The target is a calcium/calmodulin-dependent protein kinase II association-domain-containing protein from Gammaproteobacteria.

Target sequence: MNVTAGFRLAISTLIFASAGTAVAQDTTDDAADVILTIEEQWERVQDGDTDWLDEELLDRFSGWPSHAPAPRSKASTGKWNRFFETQRKMVEHELFFQNIVIHGDVAVAHYFYTSASEDKNGDVEVDNGRYTDVLVRTEDGWKFLAWHGGDDD

Starting nanobody, numbered sequentially along the chain: EVQLVESGGGLVQPGGSLRLSCAASGFTVGSYIMSWVRQAPGKGLEWIGRINPKGYAHYNPSLKSLVTISRDNSKNTLYLQMNSLRAEDTATYYCARLKPVLLLELIRLRYEYDYWGQGTTVTVSS

A model of the two together, with the target as the first chain:
């Protein structure tokens, strides 16, 4: 049986359609796991799930959204995330990975995104931008060490 | 040999609850994305939800308030809890394993169901 409806990202569709090109297995497995980790994080944000902050960010996490004047800690990221959830709700998103670099237990992912958010009045805004995420392999899977990015103008 | 065996189906009254089990062998259930799918008589397949290795679950929006997916890694078993059952929930319920495939040229994941159980039938009737 082939069922594809179960993996719908907000503005992207997980498609069970084409054969992929095989690569060296260990690097390919790691890159797939990193992509999955990042996509799940965006999906959890869209779902309004705040548990990912404690689960997916390393304690020494350092994020730097481009609109922010300085980097944010894990705790500061959590406070900002809870605030933004009161202002707008992301209703769709799609990620376009450009490169995944695996170096031992460290991964760097570069990607474009598009997202749609709905404000309190029901108005929808579409944003496009870029993120670079830095992740570290742990016994509980890949976790975020750092990121930088945000909306393009 | 990979096997998935569903159990726990049967007859249940409208408004009732039921927990289905999916016993896995030949692989570790906690290492894969696992999914529940159902097929009502004469209808197509309908996705219920999935659970990833880290334990995060995603659900079909139309079913989200009625179902909960969980697993017990020590028993290598996936569960589907269903509540407030209705006649339209009458179906054969399948568990399935998802295999992520990286499409290198697109740097994009594609997901395939590589193993299915034989299913367990739930009938909701007065």
């Amino acid at each position: 049986m082939n069922v594809t409806a179960g993996f719908r990202l907000a503005i992207s569709t997980l498609i069970f359609a084409s054969a992929g090109t095989a690569v060296a297995q260990d690097t390919t497995d790691d890159a797939a796991d990193v992509i999955l980790t990042i996509e799940e994080q965006w999906e959890r944000v869209q779902d309004g799930d705040t548990d990912w902050l404690d689960e997916e960010l390393l304690d020494r996490f350092s994020g730097w959204p481009s609109h922010a004047p300085a980097p944010r800690s894990k705790a500061s990221t959590g406070k900002w995330n809870r605030f933004f959830e009161t202002q707008r709700k992301m209703v769709e998103h799609e990620l376009f990975f450009q490169n995944i670099v695996i170096h031992g237990d460290v991964a760097v992912a570069h990607y474009f995104y598009t997202s749609a958010s709905e404000d309190k009045n029901g108005d929808v805004e579409v944003d496009n931008g870029r993120y670079t995420d830095v992740l570290v392999r742990t016994e509980d899977g890949w976790k975020f060490l750092a990121w930088h990015g945000g909306d393009d103008d | 040999e990979v096997q998935l065996v569903e159990s726990g189906g049967g007859l249940v009254q409208p408004g009732g609850s039921l927990r289905l089990s999916c016993a896995a062998s030949g692989f570790t259930v906690g290492s894969y994305i696992m999914s529940w799918v159902r097929q009502a008589p004469g209808k197509g397949l309908e996705w219920i939800g999935r659970i990833n290795p880290k334990g995060y679950a995603h659900y079909n929006p139309s079913l989200k308030s009625l179902v909960t997916i969980s697993r017990d890694n020590s028993k290598n078993t996936l569960y589907l809890q269903m509540n407030s059952l209705r006649a339209e929930d009458t179906a054969t319920y399948y568990c399935a394993r998802l295999k992520p495939v990286l499409l290198l040229e697109l740097i994009r994941l594609r997901y395939e169901y590589d193993y299915w159980g034989q299913g367990t039938t739930v009938t909701v009737s007065s």

Nothing here has been measured at the bench: the structures and all effects on binding are computed predictions.

Trial 1 makes Ile33→Val + Val101→Ile in the binder. Ile33, in CDR1, rests against target Leu36, while Val101, in CDR3, has no consistent partner. In this variant, predicted recognition of the target is poorer than in the starting sequence, which remains the working design. No reliable binding pose emerges. Shortening residue 33 may loosen the contact with Leu36, but the two mutations cannot be separated.

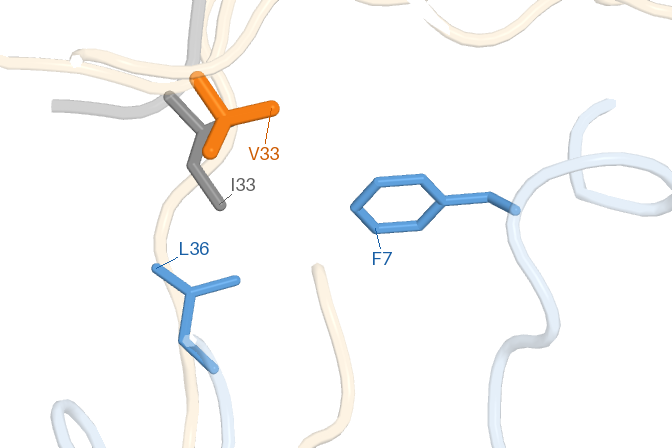
Ile33→Val near target Phe7 and Leu36, with the old side chain in gray, the new one in orange and target residues in blue. Only one of the repeated predictions is pictured each time, with dashes for its possible hydrogen bonds; the text follows the consensus of the predictions, so the two can differ.

Trial 2 is Ile107→Leu, at a CDR3 position lying against Phe97 and Gln98 on a target strand. The modelled interface is plausibly more stable, and the variant becomes the working design. The pose shifts, and Leu107 keeps those contacts while also reaching target Asn99 and Ile100. Leucine branches farther from the backbone than isoleucine, which probably lets the same nonpolar bulk fit the strand better.

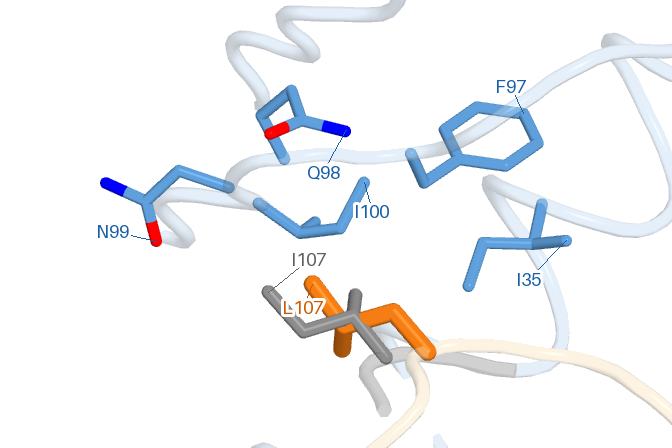
Ile107→Leu with target Ile35, Phe97, Gln98, Asn99 and Ile100.

Trial 3 is Tyr111→Asn, replacing a CDR3 ring that sits on Leu36 of a target helix. The mutation is predicted to weaken binding sharply and is dropped. The binder can no longer be placed with confidence. A small polar amide is presumably a poor substitute for a broad ring covering a leucine.

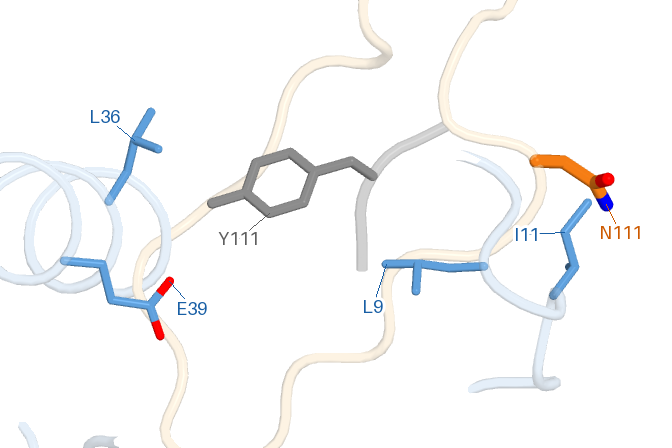
Tyr111→Asn laid onto the working design's pose, near target Leu9, Ile11, Leu36 and Glu39.

Trial 4 combines Leu106→Gly + Leu109→Val + Arg110→Tyr in CDR3. Leu109 nestles against target Ala32, Ile35 and Leu36, whereas Leu106 only grazes target Phe97 and Arg110 only grazes target Leu9. Predicted binding goes down steeply, so the working design stands. There is no dependable pose to inspect. Valine may fall short of the helix's nonpolar face, and glycine may make the loop floppier, but no single mutation can be blamed.

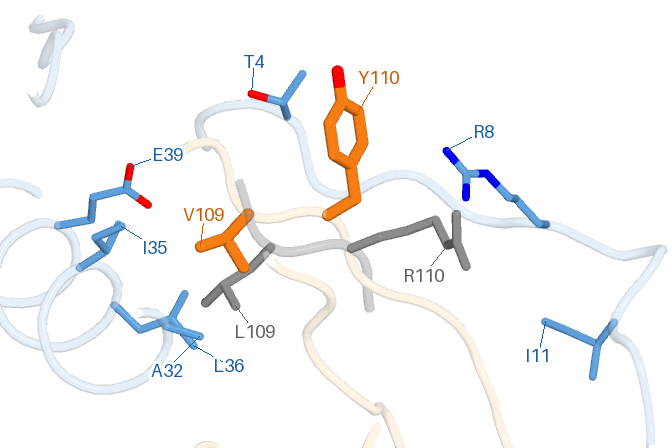
Leu109→Val + Arg110→Tyr with target residues including Ala32, Ile35, Leu36 and Glu39.

Trial 5 pairs Ile33→Leu + Tyr113→Ile. Ile33 contacts target Leu36, and Tyr113, in CDR3, meets Phe7 on a target loop. Predicted recognition improves, and both mutations are carried forward. Leu33 now merely brushes target Glu40, and Ile113 has no lasting contact. In the shifted pose, however, binder Asn52 meets Glu40, and binder framework residue Lys64 forms a salt bridge with target Asp47. The benefit may therefore come from how the whole binder sits, with neither mutation earning separate credit.

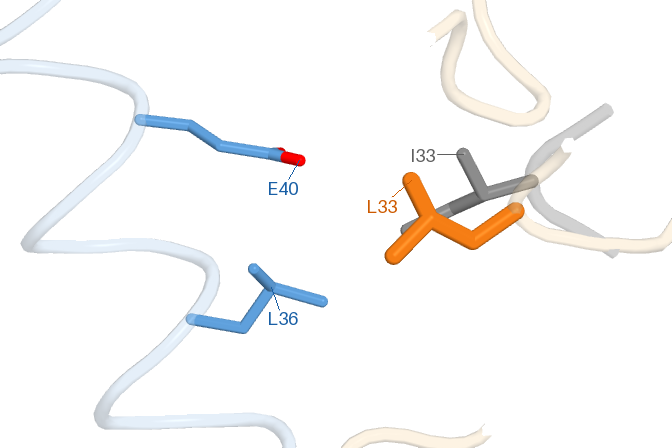
Ile33→Leu beside target Leu36 and Glu40.

Trial 6 is Arg108→Lys, at a CDR3 residue that forms a salt bridge with target Glu94. The modelled interface is plausibly as stable as before, and Arg108 stays. Lysine makes the same salt bridge despite a shift in pose, which suggests that either positive side chain can serve this acidic strand residue.

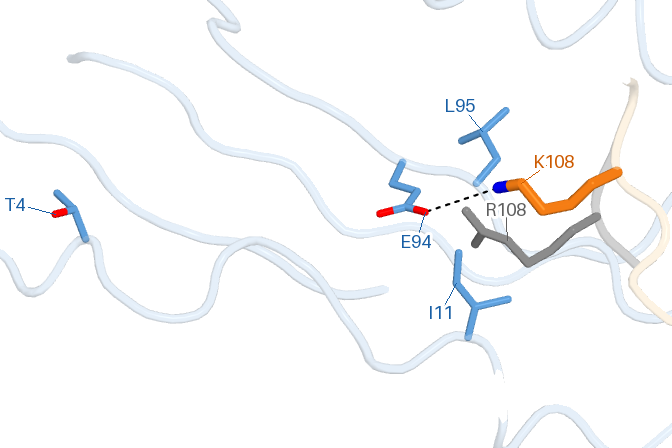
Arg108→Lys with target Thr4, Ile11, Glu94 and Leu95.

Trial 7 makes His58→Tyr + Asp114→Glu. His58, in CDR2, leans on target Glu43, and Asp114, in CDR3, has no regular partner. The pair leaves predicted binding about unchanged and is not kept. Tyr58 also leans on Glu43, Glu114 remains unengaged, and a shift brings binder Tyr56 against target Glu40. Exchanging ring for ring and acid for acid seems to preserve the relevant chemistry.

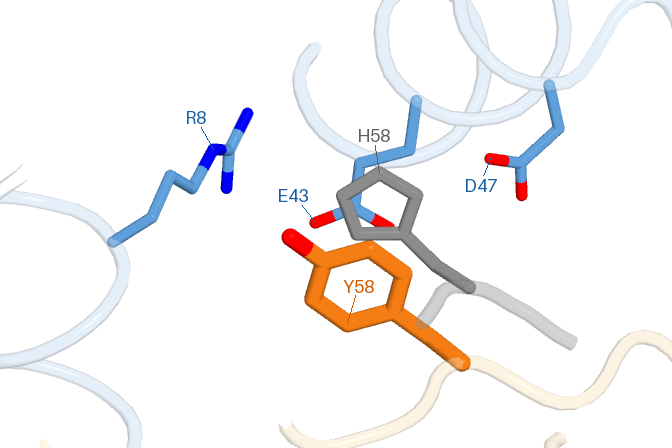
His58→Tyr near target Arg8, Glu43 and Asp47.

Trial 8 is Tyr111→Glu + Ile113→Leu. Tyr111 covers target Leu36, while Ile113 makes no persistent contact. Computed binding goes down by a large margin, and the working design is retained. The variant yields no trustworthy pose. Placing a charge against Leu36 is the likelier cause, given the result with asparagine in trial 3, though Leu113 may contribute.

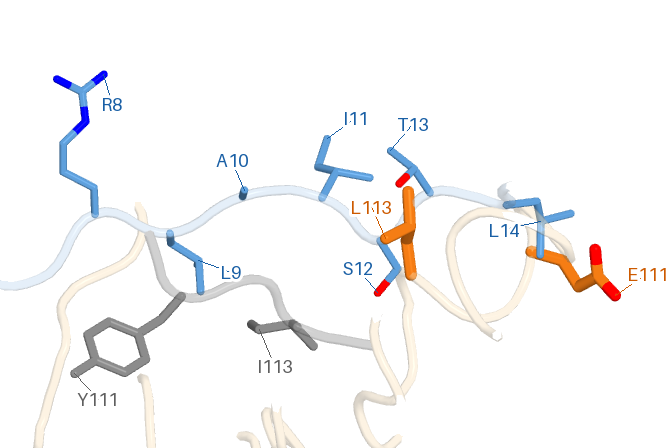
Tyr111→Glu + Ile113→Leu laid onto the working design's pose, with target residues Arg8 through Leu14.

Trial 9 makes Arg110→Gln + Ile113→Pro, at positions that do not steadily touch the target in the working design. Predicted recognition is poorer in this variant, and it is set aside. The pose shifts, but neither new residue engages the target, so the contacts do not explain the loss. Proline may restrict the CDR3 backbone unfavorably, or the lost positive charge may matter.

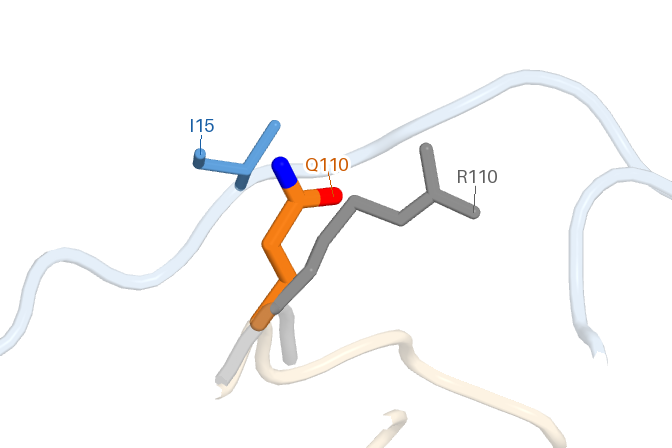
Arg110→Gln near target Ile15, with the old binder laid onto the new pose.

Trial 10 is Tyr56→Pro in CDR2. The tyrosine lies along target Arg44 and hydrogen-bonds to target Asp47. The modelled interface is plausibly less stable, so Tyr56 stays. Pro56 touches target Glu43 and Asp47 without the hydrogen bond. The shifted pose also loses the salt bridges from binder Arg50, Lys54 and Lys64 to target Glu43, Glu56 and Asp47, respectively. Proline probably disturbs the way this whole region presents its positive charges to the acidic surface.

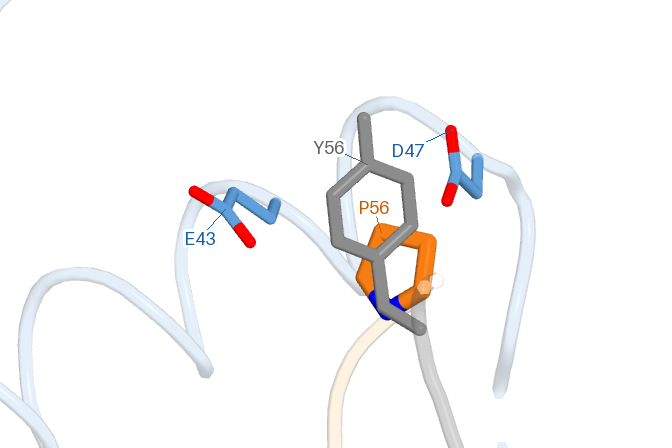
Tyr56→Pro with target Glu43 and Asp47, the old binder laid onto the new pose.

Trial 11 is Leu33→Tyr, where the leucine makes only glancing contact with target Glu40. The mutation leaves expected binding essentially unchanged, and Leu33 is retained. The binder adopts a different pose, with Tyr33 against target Leu36 and Glu40 and hydrogen-bonded to the latter. The rearrangement may offset these local gains, so a better-connected side chain need not mean a better design.

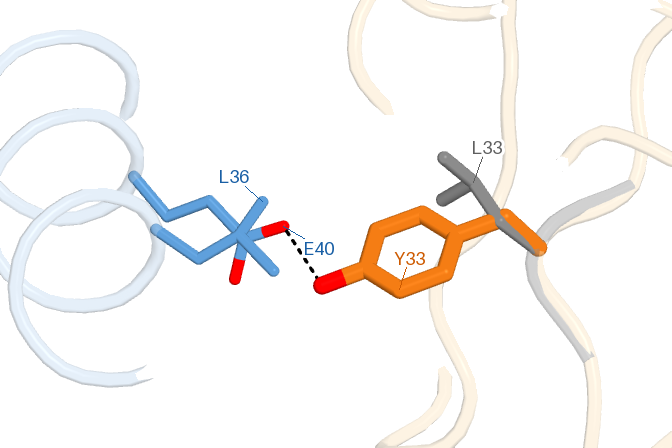
Leu33→Tyr with target Leu36 and Glu40, the old binder laid onto the new pose.

Trial 12 is Tyr111→Phe, which removes the hydroxyl from the ring over target Leu36. Predicted binding goes up, and Phe111 enters the working design. The ring stays on Leu36, while a shift brings binder Tyr56 onto target Glu40 and binder Leu104 onto target Thr28. Together with the asparagine and glutamate variants, this suggests that the nonpolar ring is what counts and the hydroxyl is dispensable.

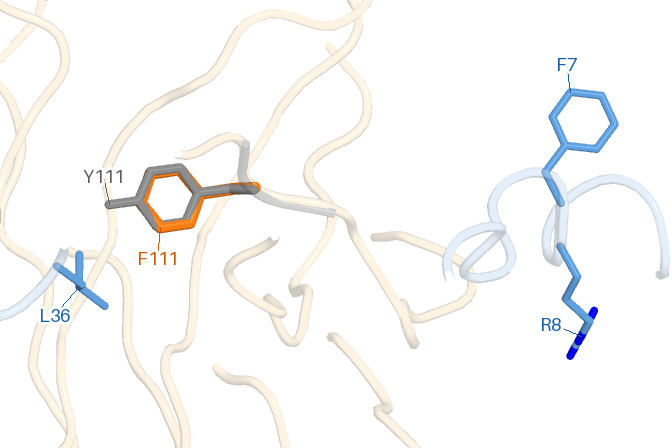
Tyr111→Phe near target Phe7, Arg8 and Leu36.

Trial 13 combines Val101→Ala + Leu102→Ile + Leu107→Ser in CDR3. Val101 skims target Leu14, Leu102 spans target Thr28, Ala31, Ala32 and Ile35, and Leu107 lies on target Phe97, Gln98 and Asn99. Predicted recognition is poorer than in the working design, which stands.

In the shifted pose, Ala101 skims target Ala32, Ile102 keeps its predecessor's partners except Thr28, and Ser107 retains only Phe97. Binder Lys54 gains a hydrogen bond to the backbone of target Asp140, and binder Lys99 a salt bridge to target Asp29. Binder Leu109 trades target Ala32 for Glu39, and binder Leu104 leaves Thr28. Reduced coverage of the strand by the small, polar serine plausibly outweighs the gains, although that mutation is not isolated.

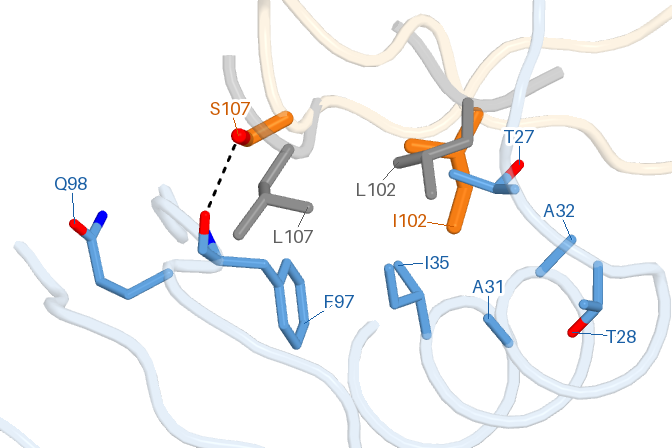
Leu102→Ile + Leu107→Ser with target residues including Thr28, Ala31, Ala32, Ile35, Phe97 and Gln98.

Trial 14 makes Leu102→Ile + Phe111→Tyr + Asp114→Arg. Leu102 covers target Thr28, Ala31, Ala32 and Ile35, Phe111 sits on target Leu36, and Asp114 has no settled partner. The modelled interface is plausibly more stable, and all three mutations are carried forward.

The pose shifts: Ile102 gives up only Thr28, Tyr111 holds Leu36, Arg114 stays unengaged, and binder Leu109 loses Ala32. The salt bridge from binder Lys99 to target Asp29 appears, as in the other Ile102 variant, hinting that isoleucine helps position the loop. Arg114 might also suit the acidic target through longer-range attraction. Since tyrosine fared worse than phenylalanine in trial 12, its return is an unlikely source of the gain, but credit cannot be assigned.

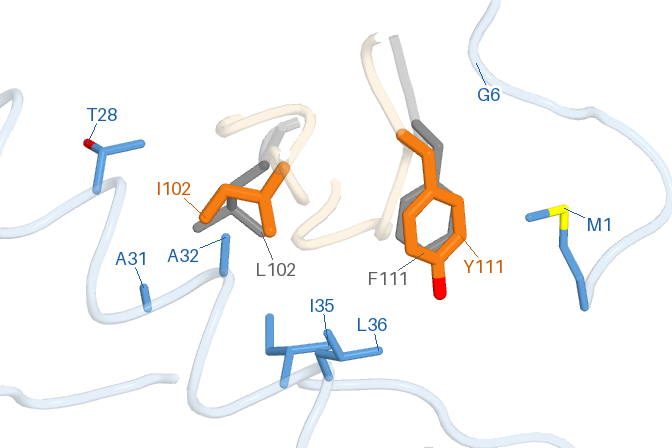
Leu102→Ile + Phe111→Tyr with target residues including Thr28, Ala31, Ala32, Ile35 and Leu36.

Trial 15 is Ile113→Pro, at a residue that now rests on target Phe7. The mutation is predicted to weaken binding greatly and is rejected. The pose shifts, Pro113 exchanges Phe7 for a faint touch on target Ile11, and binder framework residue Trp47 meets target Val3. Losing Phe7 may matter, but proline also accompanied a decline in trial 9, where there was no such contact to lose. An unfavorable constraint on the CDR3 backbone would fit both results.

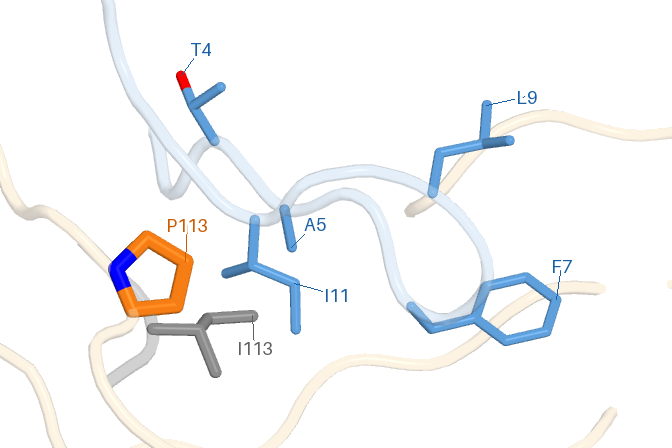
Ile113→Pro near target Thr4, Ala5, Phe7, Leu9 and Ile11.

The best design overall comes from trial 14 and differs from the start by Ile33→Leu + Leu102→Ile + Ile107→Leu + Tyr113→Ile + Asp114→Arg. It ranks far above the start in predicted binding, and its interface is modelled with moderate confidence.

Final sequence: EVQLVESGGGLVQPGGSLRLSCAASGFTVGSYLMSWVRQAPGKGLEWIGRINPKGYAHYNPSLKSLVTISRDNSKNTLYLQMNSLRAEDTATYYCARLKPVILLELLRLRYEIRYWGQGTTVTVSS

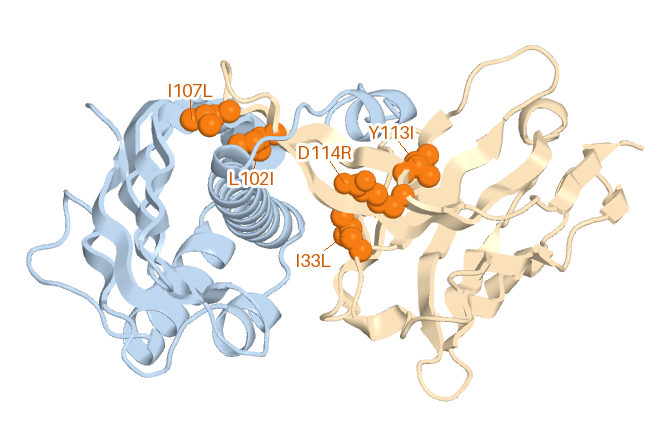
The whole final complex, with the target in pale blue, the binder in pale orange and side chains that differ from the start as orange spheres.

The predictions favor a binder whose CDR3 lays nonpolar side chains over the target's helix and strand. Binder Pro100, Ile102, Leu104 and Leu109 cover the helical face from target Thr28 to Leu36. Binder position 111 calls for an aromatic ring on Leu36, with phenylalanine ahead in the direct comparison but untested alongside Ile102 and Arg114. At binder position 107, leucine is the best residue tried for target Phe97, Gln98 and Asn99. Binder Ile113 and framework Leu45 meet target Phe7.

Around that core, the favored design answers the target's acids with positive and hydrogen-bonding groups. Binder Arg50, Lys54, Lys64 and Lys99 pair with target Glu43, Glu56, Asp47 and Asp29, respectively, while binder Asn52 and Tyr56 hydrogen-bond to target Glu40 and Asp47. The binder appears to tolerate leucine or tyrosine at 33, histidine or tyrosine at 58, and arginine or lysine at 108.

The predictions argue against proline at binder positions 56 and 113, and against small polar or acidic residues at 111. Smaller side chains at 107 and 109 also look unfavorable, though that evidence comes only from combined mutations.